# Side-chain swaps in a nanobody against plasmid stabilization protein

Target, plasmid stabilization protein: MDIELTNFFKKKAQKLIKKDPSLNSALKKQINLFRSNPFYPSLHLHKLQGKRSEQYAIKIKSDLRALSIKSMDKKDTYIFFDLVTHDEY

Starting nanobody, numbered sequentially along its chain: EVQLVESGGGLVQPGRSLTLSCAASGFTISGRTMGWYRQAPGKQRELVAAILGSLTYYADSVKGRFTISRDNAKNSIYLQMNSLRPEDTALYYCARIDLGDDSATVVWGQGTQVTVSS

Modelled complex:
Amino acid sequence: MDIELTNFFKKKAQKLIKKDPSLNSALKKQINLFRSNPFYPSLHLHKLQGKRSEQYAIKIKSDLRALSIKSMDKKDTYIFFDLVTHDEY
Amino acid sequence: EVQLVESGGGLVQPGRSLTLSCAASGFTISGRTMGWYRQAPGKQRELVAAILGSLTYYADSVKGRFTISRDNAKNSIYLQMNSLRPEDTALYYCARIDLGDDSATVVWGQGTQVTVSS
Repeated sequence: MDIELTNFFKKKAQKLIKKDPSLNSALKKQINLFRSNPFYPSLHLHKLQGKRSEQYAIKIKSDLRALSIKSMDKKDTYIFFDLVTHDEY
Repeated sequence: EVQLVESGGGLVQPGRSLTLSCAASGFTISGRTMGWYRQAPGKQRELVAAILGSLTYYADSVKGRFTISRDNAKNSIYLQMNSLRPEDTALYYCARIDLGDDSATVVWGQGTQVTVSS
């Protein structure tokens, strides 16, 4: 499985890491786990509902989640496009 | 009552194919994480494949040979097993994998035996 990050995701991650440097290692760890086995329990993988029904969420740290969707263009590729708190669901 | 019923196992020669089926009742598989585990004699049960929506996972030992799929209308999942090897011999279990906050709870089927032998 291949992973891509949008420019929006990267910029938001940099802002959050600036406020909490420990997020850098947490993001790398959780995205590497997702690449290896997205069903690891520590990822808390779930599929969003309603208007976001094609989006997948994984836990990064505390209440922070990373959102992804399957690429329409590339085989077996997931695109991380946002970082949100559970309040933003 | 939640039930998972596997079928399609059997004795096959190396290099052949089998399709396993799992019919779910008592819940709707849509939006649920479903998977296939296997247990060979003397070994621990291992995750072979899992599916949630379009997201799939395969163990390295079966990647490229096995394909998990789902049919929500039939409330069923499938495992297409190609290029079977003797080391694929195991009892295969359908599973619903409920991911909690810090743990997973698995609901098991009864299992179907796959034996790959000359």

Every complex described here was modelled, and every outcome is a prediction from those models rather than a measurement.

## D to L at position 102

Swapping D to L at position 102, in the binder's CDR3, was predicted to be harmless but brought no gain. The aspartate had only grazed target H44, and the leucine found no steady partner, so neither the charge nor the extra hydrophobic surface seemed to matter. The starting design remained the running best.

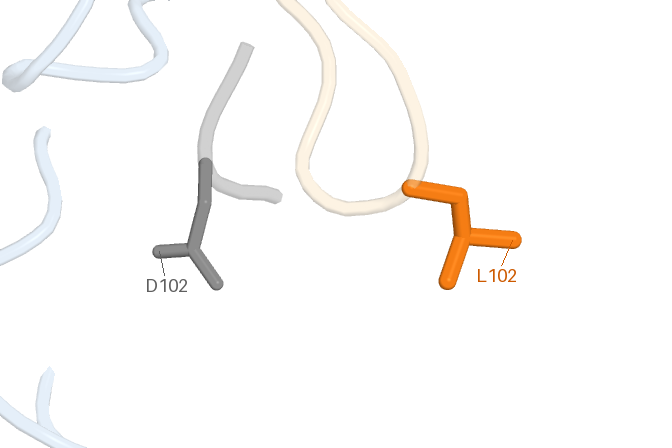
D to L at position 102, with the old binder overlaid on the new pose, the old side chain gray and the new one orange; target residues, blue in the close-ups, are too distant to appear here. Throughout, dashed lines are the polar contacts of just the one model drawn; the text counts only contacts that most of the models share.

## D to Q at position 101

With D to Q at position 101, the modelled interface was about as good as before, and the swap was not kept. Both residues hydrogen-bonded to target H44 through their backbone, an interaction that would not be expected to need a charged side chain.

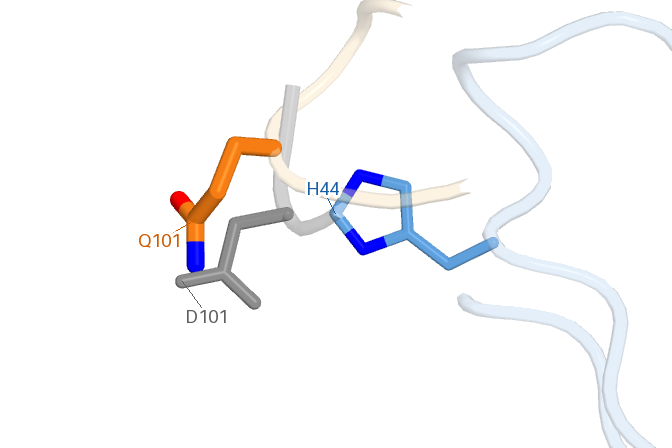
D to Q at position 101, beside target H44.

## L to W at position 99

The mutant with L to W at position 99 was a comparable predicted binder, leaving the running best unchanged. This CDR3 leucine rested against target P41 and L45, and tryptophan kept both while also reaching H44. Elsewhere, binder S54 lost its backbone hydrogen bond to target Y78. There appeared to be room for a large ring, but no net reward for it.

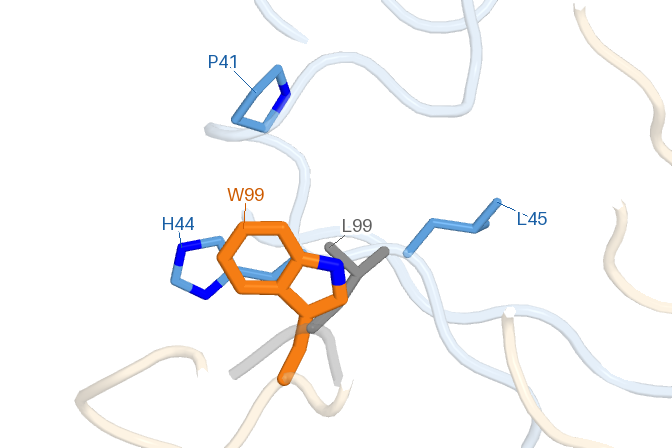
L to W at position 99 with target P41, H44 and L45, the old binder overlaid on the new pose.

## L to I at position 52, S to A at 54, L to T at 55

Combining L to I at position 52, S to A at position 54 and L to T at position 55 gave a far poorer predicted binder, which was dropped. In the running best, these CDR2 residues made up much of the interface. Binder L52 lay against target F39, L45, H46, K47 and Y56, binder S54 hydrogen-bonded to target Y56 and Y78, and binder L55 sat among hydrophobic side chains. The mutant could not be placed reliably on the target, and the loss could not be assigned to any one swap.

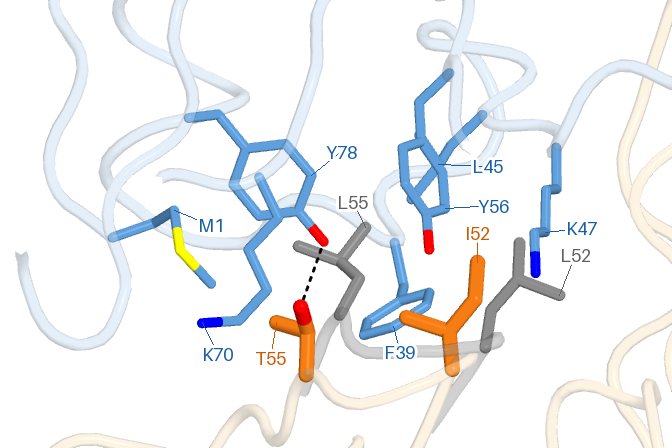
L to T at position 55 and L to I at position 52, with target residues including F39, L45, K47, Y56 and Y78.

## L to T at position 55

On its own, L to T at position 55 was predicted to be very harmful and was discarded. The leucine had nestled among target F34, P38, F39, L45, Y56 and Y78, whereas the threonine mutant had no dependable binding mode. A short, polar, beta-branched side chain probably could not fill that largely aromatic pocket. This swap was enough to produce a loss like the triple mutant's, although that did not clear the other two.

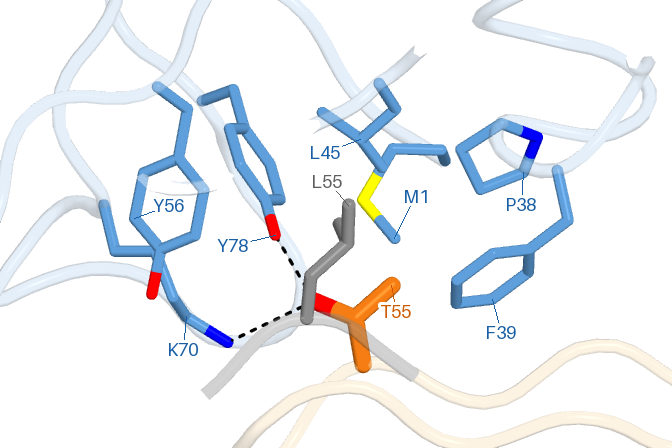
L to T at position 55, near target P38, F39, L45, Y56 and Y78.

## Y to R at position 57, L to F at 99, D to Q at 101

Together, Y to R at position 57, L to F at position 99 and D to Q at position 101 were predicted to be roughly neutral, and none was carried forward. In CDR2, arginine kept the tyrosine's contacts with target N37 and F39, lost P38 and hydrogen-bonded to the backbone of S36. Binder F99 added target F39 to P41 and L45, while binder Q101 retained the backbone bond to target H44. Small gains and losses may have cancelled.

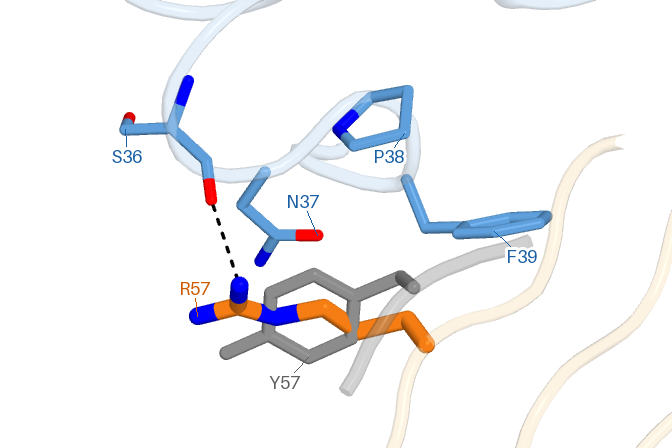
Y to R at position 57, alongside target S36, N37, P38 and F39.

## L to N at position 55

The mutant carrying L to N at position 55 was expected to be a much weaker binder, so leucine stayed. No trustworthy arrangement of the complex emerged. Asparagine is close to leucine in shape, which suggested that shape was not enough here: a buried amide gives up its water and would find little compensation among the target's nonpolar groups.

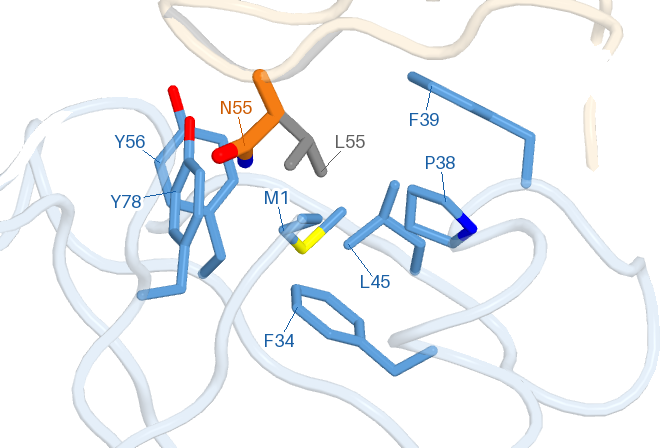
L to N at position 55, overlaid on the earlier design's pose among target F34, P38, F39, L45, Y56 and Y78.

## I to T at position 51

Changing I to T at position 51 made little difference to the modelled interface and was not adopted. Either residue merely brushed target F39, and a new contact between binder D101 and target H44 brought no evident benefit. Although within CDR2, this side chain seemed peripheral.

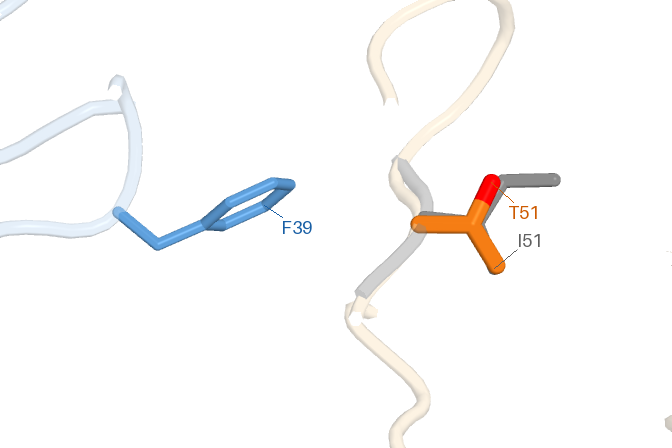
I to T at position 51, with target F39.

## S to E at position 54

The modelled interface improved with S to E at position 54, and this mutant became the running best. Serine had hydrogen-bonded to target Y56 and Y78 through both side chain and backbone. Of those bonds, glutamate kept only the backbone one to Y56, but it lay against target K70 and formed a salt bridge with it. That pairing apparently outweighed the lost bonds, including one from the backbone of binder L55 to target Y78, and the nearby like charge of the target's own E54.

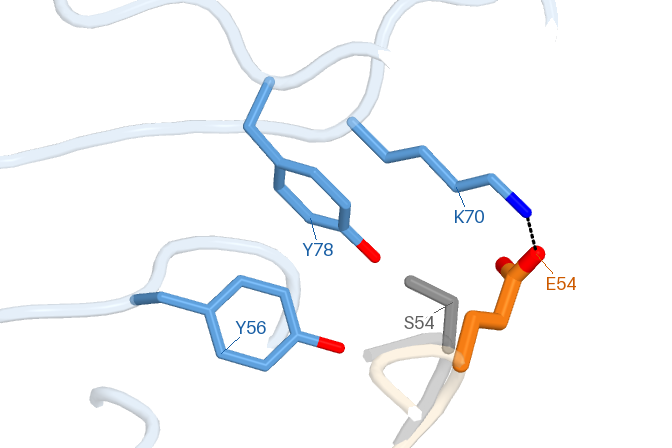
S to E at position 54, with target Y56, K70 and Y78.

## A to L at position 50

After A to L at position 50, the modelled interface deteriorated sharply, and alanine was retained. Both side chains touched target F39, but with leucine the binder shifted and its L52 lost contact with target Y56. The likely explanation was crowding, with space beside target F39 for little more than a methyl group.

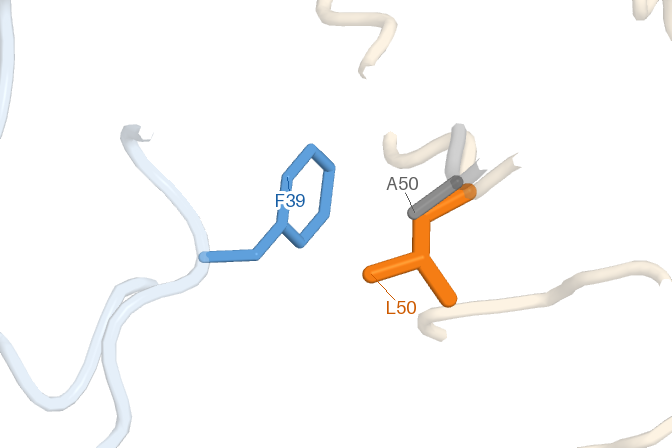
A to L at position 50, against target F39.

## Y to V at position 57

Swapping Y to V at position 57 produced a far poorer predicted binder, which was set aside. In the running best, tyrosine spanned target N37 and F39, whereas valine touched only F39. Reach may have been what counted, since the long arginine in an earlier, tolerated combination had still contacted both.

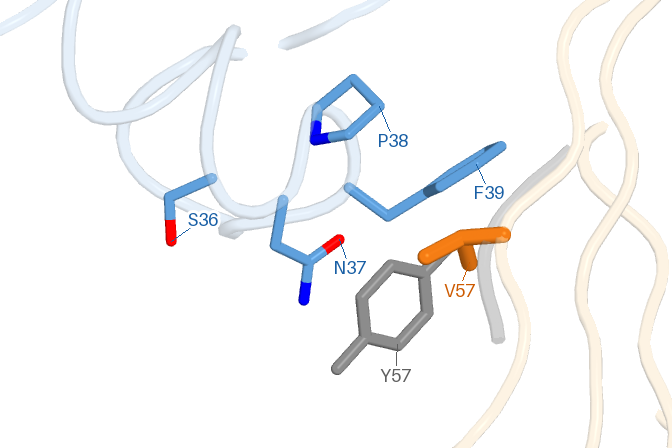
Y to V at position 57, next to target S36, N37, P38 and F39.

## D to Y at position 101

D to Y at position 101 was predicted to be harmful and was not kept. The backbone bond to target H44 disappeared, and tyrosine instead met target D63, R65, H86 and Y89, with hydrogen bonds to D63, R65 and H86. Binder D102 gained a salt bridge to target R65, and the E54 residues of the two chains were no longer close. These favorable-looking contacts did not explain the result, a reminder that more contacts need not mean a better design.

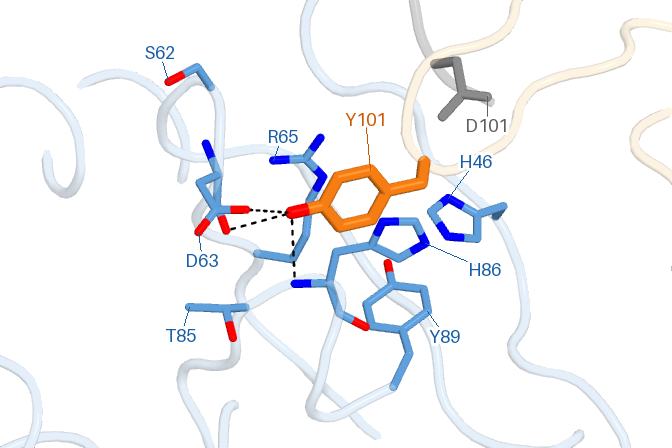
D to Y at position 101 with target residues including D63, R65, H86 and Y89, the old binder overlaid on the new pose.

## E to Y at position 54

With E to Y at position 54, the nanobody was expected to be a weaker binder, so glutamate stayed. Tyrosine still leaned on target K70 and made backbone hydrogen bonds to target Y56 and Y78, but the salt bridge was gone. This pointed to charge, more than simple contact with the lysine, as the source of glutamate's advantage.

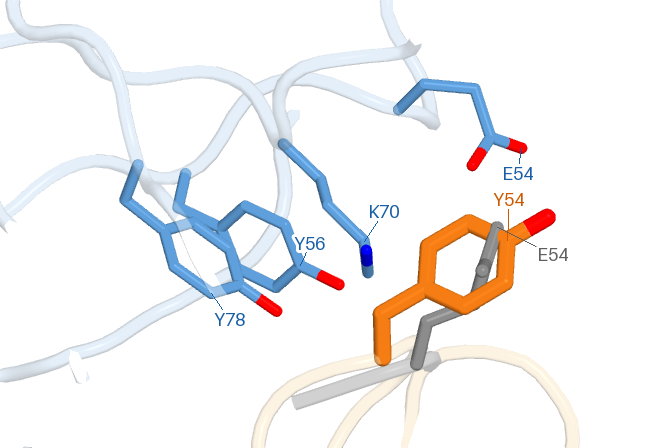
E to Y at binder position 54, with the target's E54, Y56, K70 and Y78.

## L to T at position 55, alongside binder E54

Repeated in the running best that carried E54, L to T at position 55 again gave a much poorer predicted binder and was rejected. Leucine had occupied its usual pocket, while the threonine mutant's placement was uncertain. The glutamate next door evidently could not make up for losing this hydrophobic anchor.

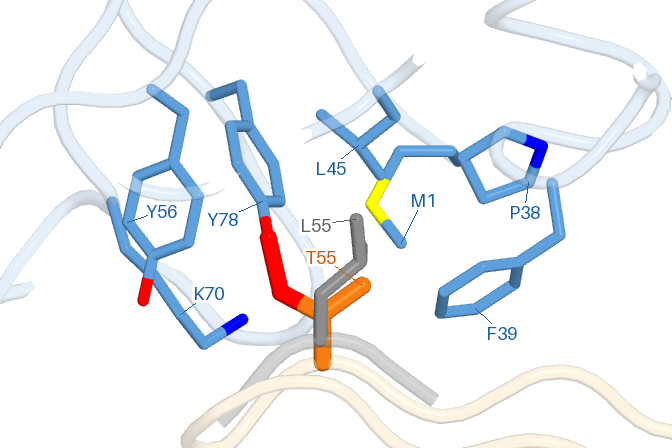
L to T at position 55, with target residues including F39, L45, Y56, K70 and Y78.

## L to M at position 55, Y to F at 57, T to R at 105

The mutant combining L to M at position 55, Y to F at position 57 and T to R at position 105 was expected to be a stronger binder, and all three swaps entered the running best. Methionine touched the same pocket residues as leucine and regained the backbone hydrogen bond to target Y78. Phenylalanine held target N37 and F39 without the hydroxyl, and position 105, in CDR3, had no stable target contact before or after. Flexible methionine may have settled more comfortably into the pocket, but no swap was tested separately, so the credit belonged to the set.

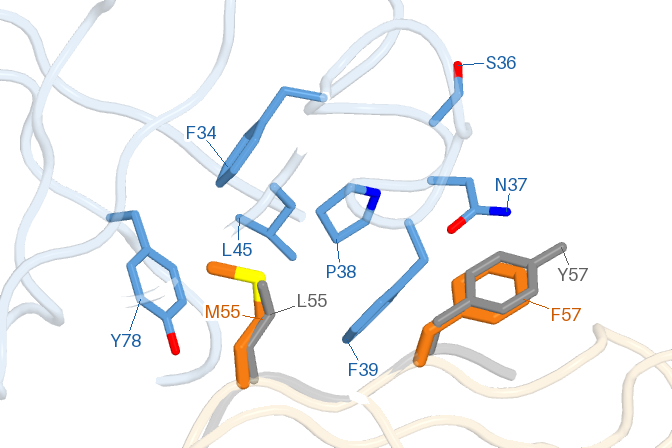
L to M at position 55 and Y to F at position 57, with target residues including F34, N37, F39, L45 and Y78.

## I to V at position 51, L to T at 52, M to L at 55

The modelled interface deteriorated greatly with I to V at position 51, L to T at position 52 and M to L at position 55, and the running best stood. Binder T52 kept the backbone bond to target Y56 and the contact with F39, but no longer packed against L45, H46, K47 or Y56. Contacts at binder positions 51 and 55 were unchanged. That made the loss of L52 the leading suspect, though the return to leucine at 55 or the valine could have contributed.

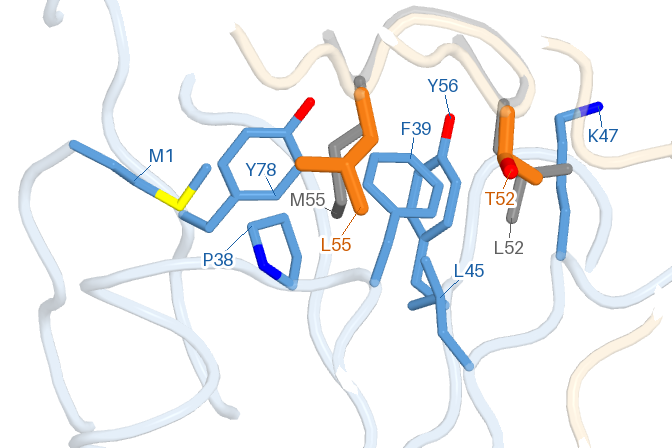
M to L at position 55 and L to T at position 52, near target F39, L45, K47, Y56 and Y78.

## T to A at position 33

T to A at position 33, in CDR1, was predicted to be helpful and joined the running best. Alanine touched target F39 just as threonine had, while binder E54 stopped packing against target K70 but kept the salt bridge. The contacts offered no clear reason for the gain. Possibly a smaller group without a hydroxyl sat more easily against the phenyl ring.

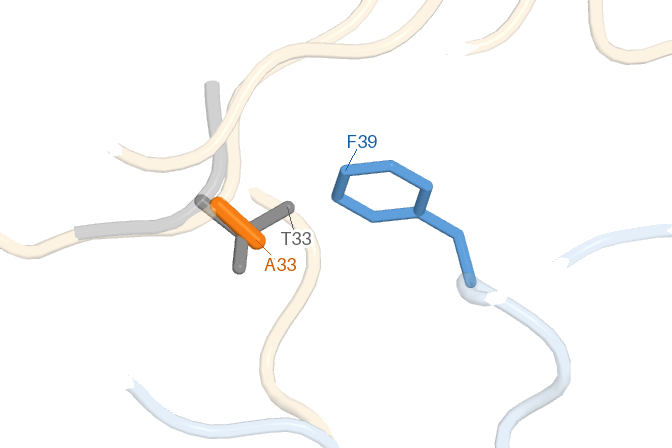
T to A at position 33, beside target F39.

## A to Y at position 50, L to Y at 52, F to Y at 57

A mutant with A to Y at position 50, L to Y at position 52 and F to Y at position 57 was expected to be a far weaker binder and went no further. Binder Y50 still touched target F39, and binder Y52 and Y57 added hydrogen bonds to the target backbone at K47 and S36, respectively. However, position 52 stopped packing against target Y56, binder M55 lost its backbone bond to target Y78, and binder L99 and D101 lost their interactions with target H44. Crowding at position 50 would fit the earlier leucine result, although the three effects could not be separated.

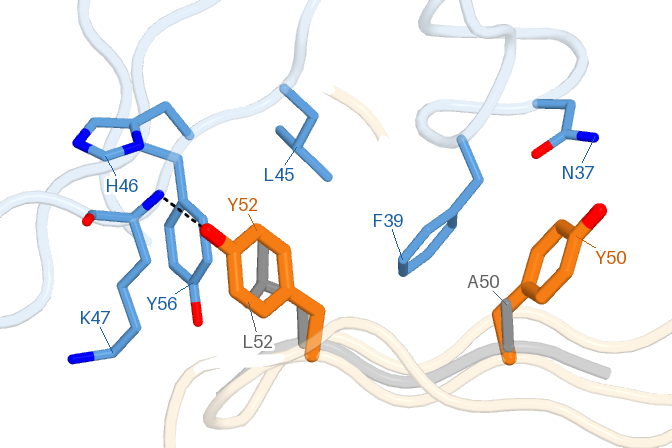
L to Y at position 52 and A to Y at position 50, with target N37, F39, L45, H46, K47 and Y56.

## I to V at position 51

By itself, I to V at position 51 was predicted to be harmless, and the running best kept its isoleucine. Valine made the same glancing contact with target F39. This made it an unlikely cause of the earlier loss in combination and strengthened the suspicion on binder T52.

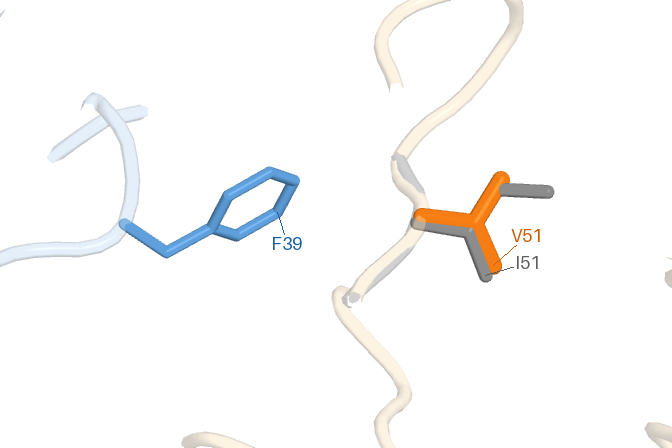
I to V at position 51, with target F39.

## The overall best design

The best design carried T to A at position 33, S to E at position 54, L to M at position 55, Y to F at position 57 and T to R at position 105. It was a far better predicted binder than the starting nanobody, and its interface was modelled with confidence.

Final sequence: EVQLVESGGGLVQPGRSLTLSCAASGFTISGRAMGWYRQAPGKQRELVAAILGEMTFYADSVKGRFTISRDNAKNSIYLQMNSLRPEDTALYYCARIDLGDDSARVVWGQGTQVTVSS

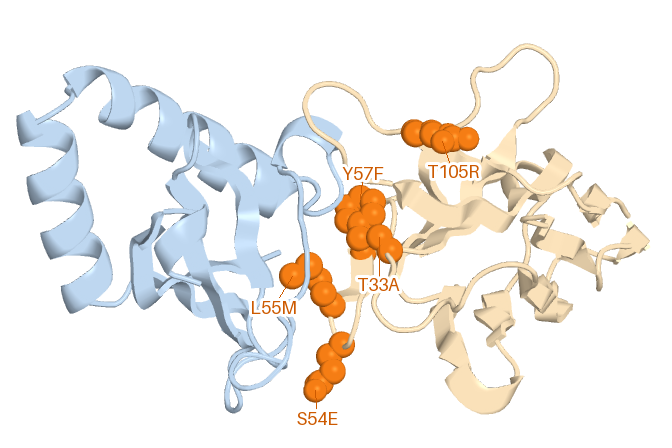
The whole final complex, with the target pale blue, the binder pale orange and the side chains that differ from the start as orange spheres.

## What this target wants from a binder

The predictions favored an interface carried by CDR2 and built around target F39. Binder position 55 needed a sizeable hydrophobic side chain, leucine or methionine, in the pocket formed by target F34, P38, F39, L45, Y56 and Y78. Leucine at binder position 52 covered the adjoining surface, an aromatic ring at 57 spanned target N37 to F39, and glutamate at 54 paired with target K70. At binder positions 33 and 50, both against target F39, alanine did best among the residues tried.

In CDR3, the models accepted several large hydrophobic residues at position 99, and either aspartate or glutamine at 101, both of which kept the backbone bond to target H44. Swaps at binder positions 51 and 102 made little difference. The predictions argued against polar residues at 55, bulk at 50, a short side chain at 57 and probably at 52, and tyrosine in place of the acid at 54 or 101.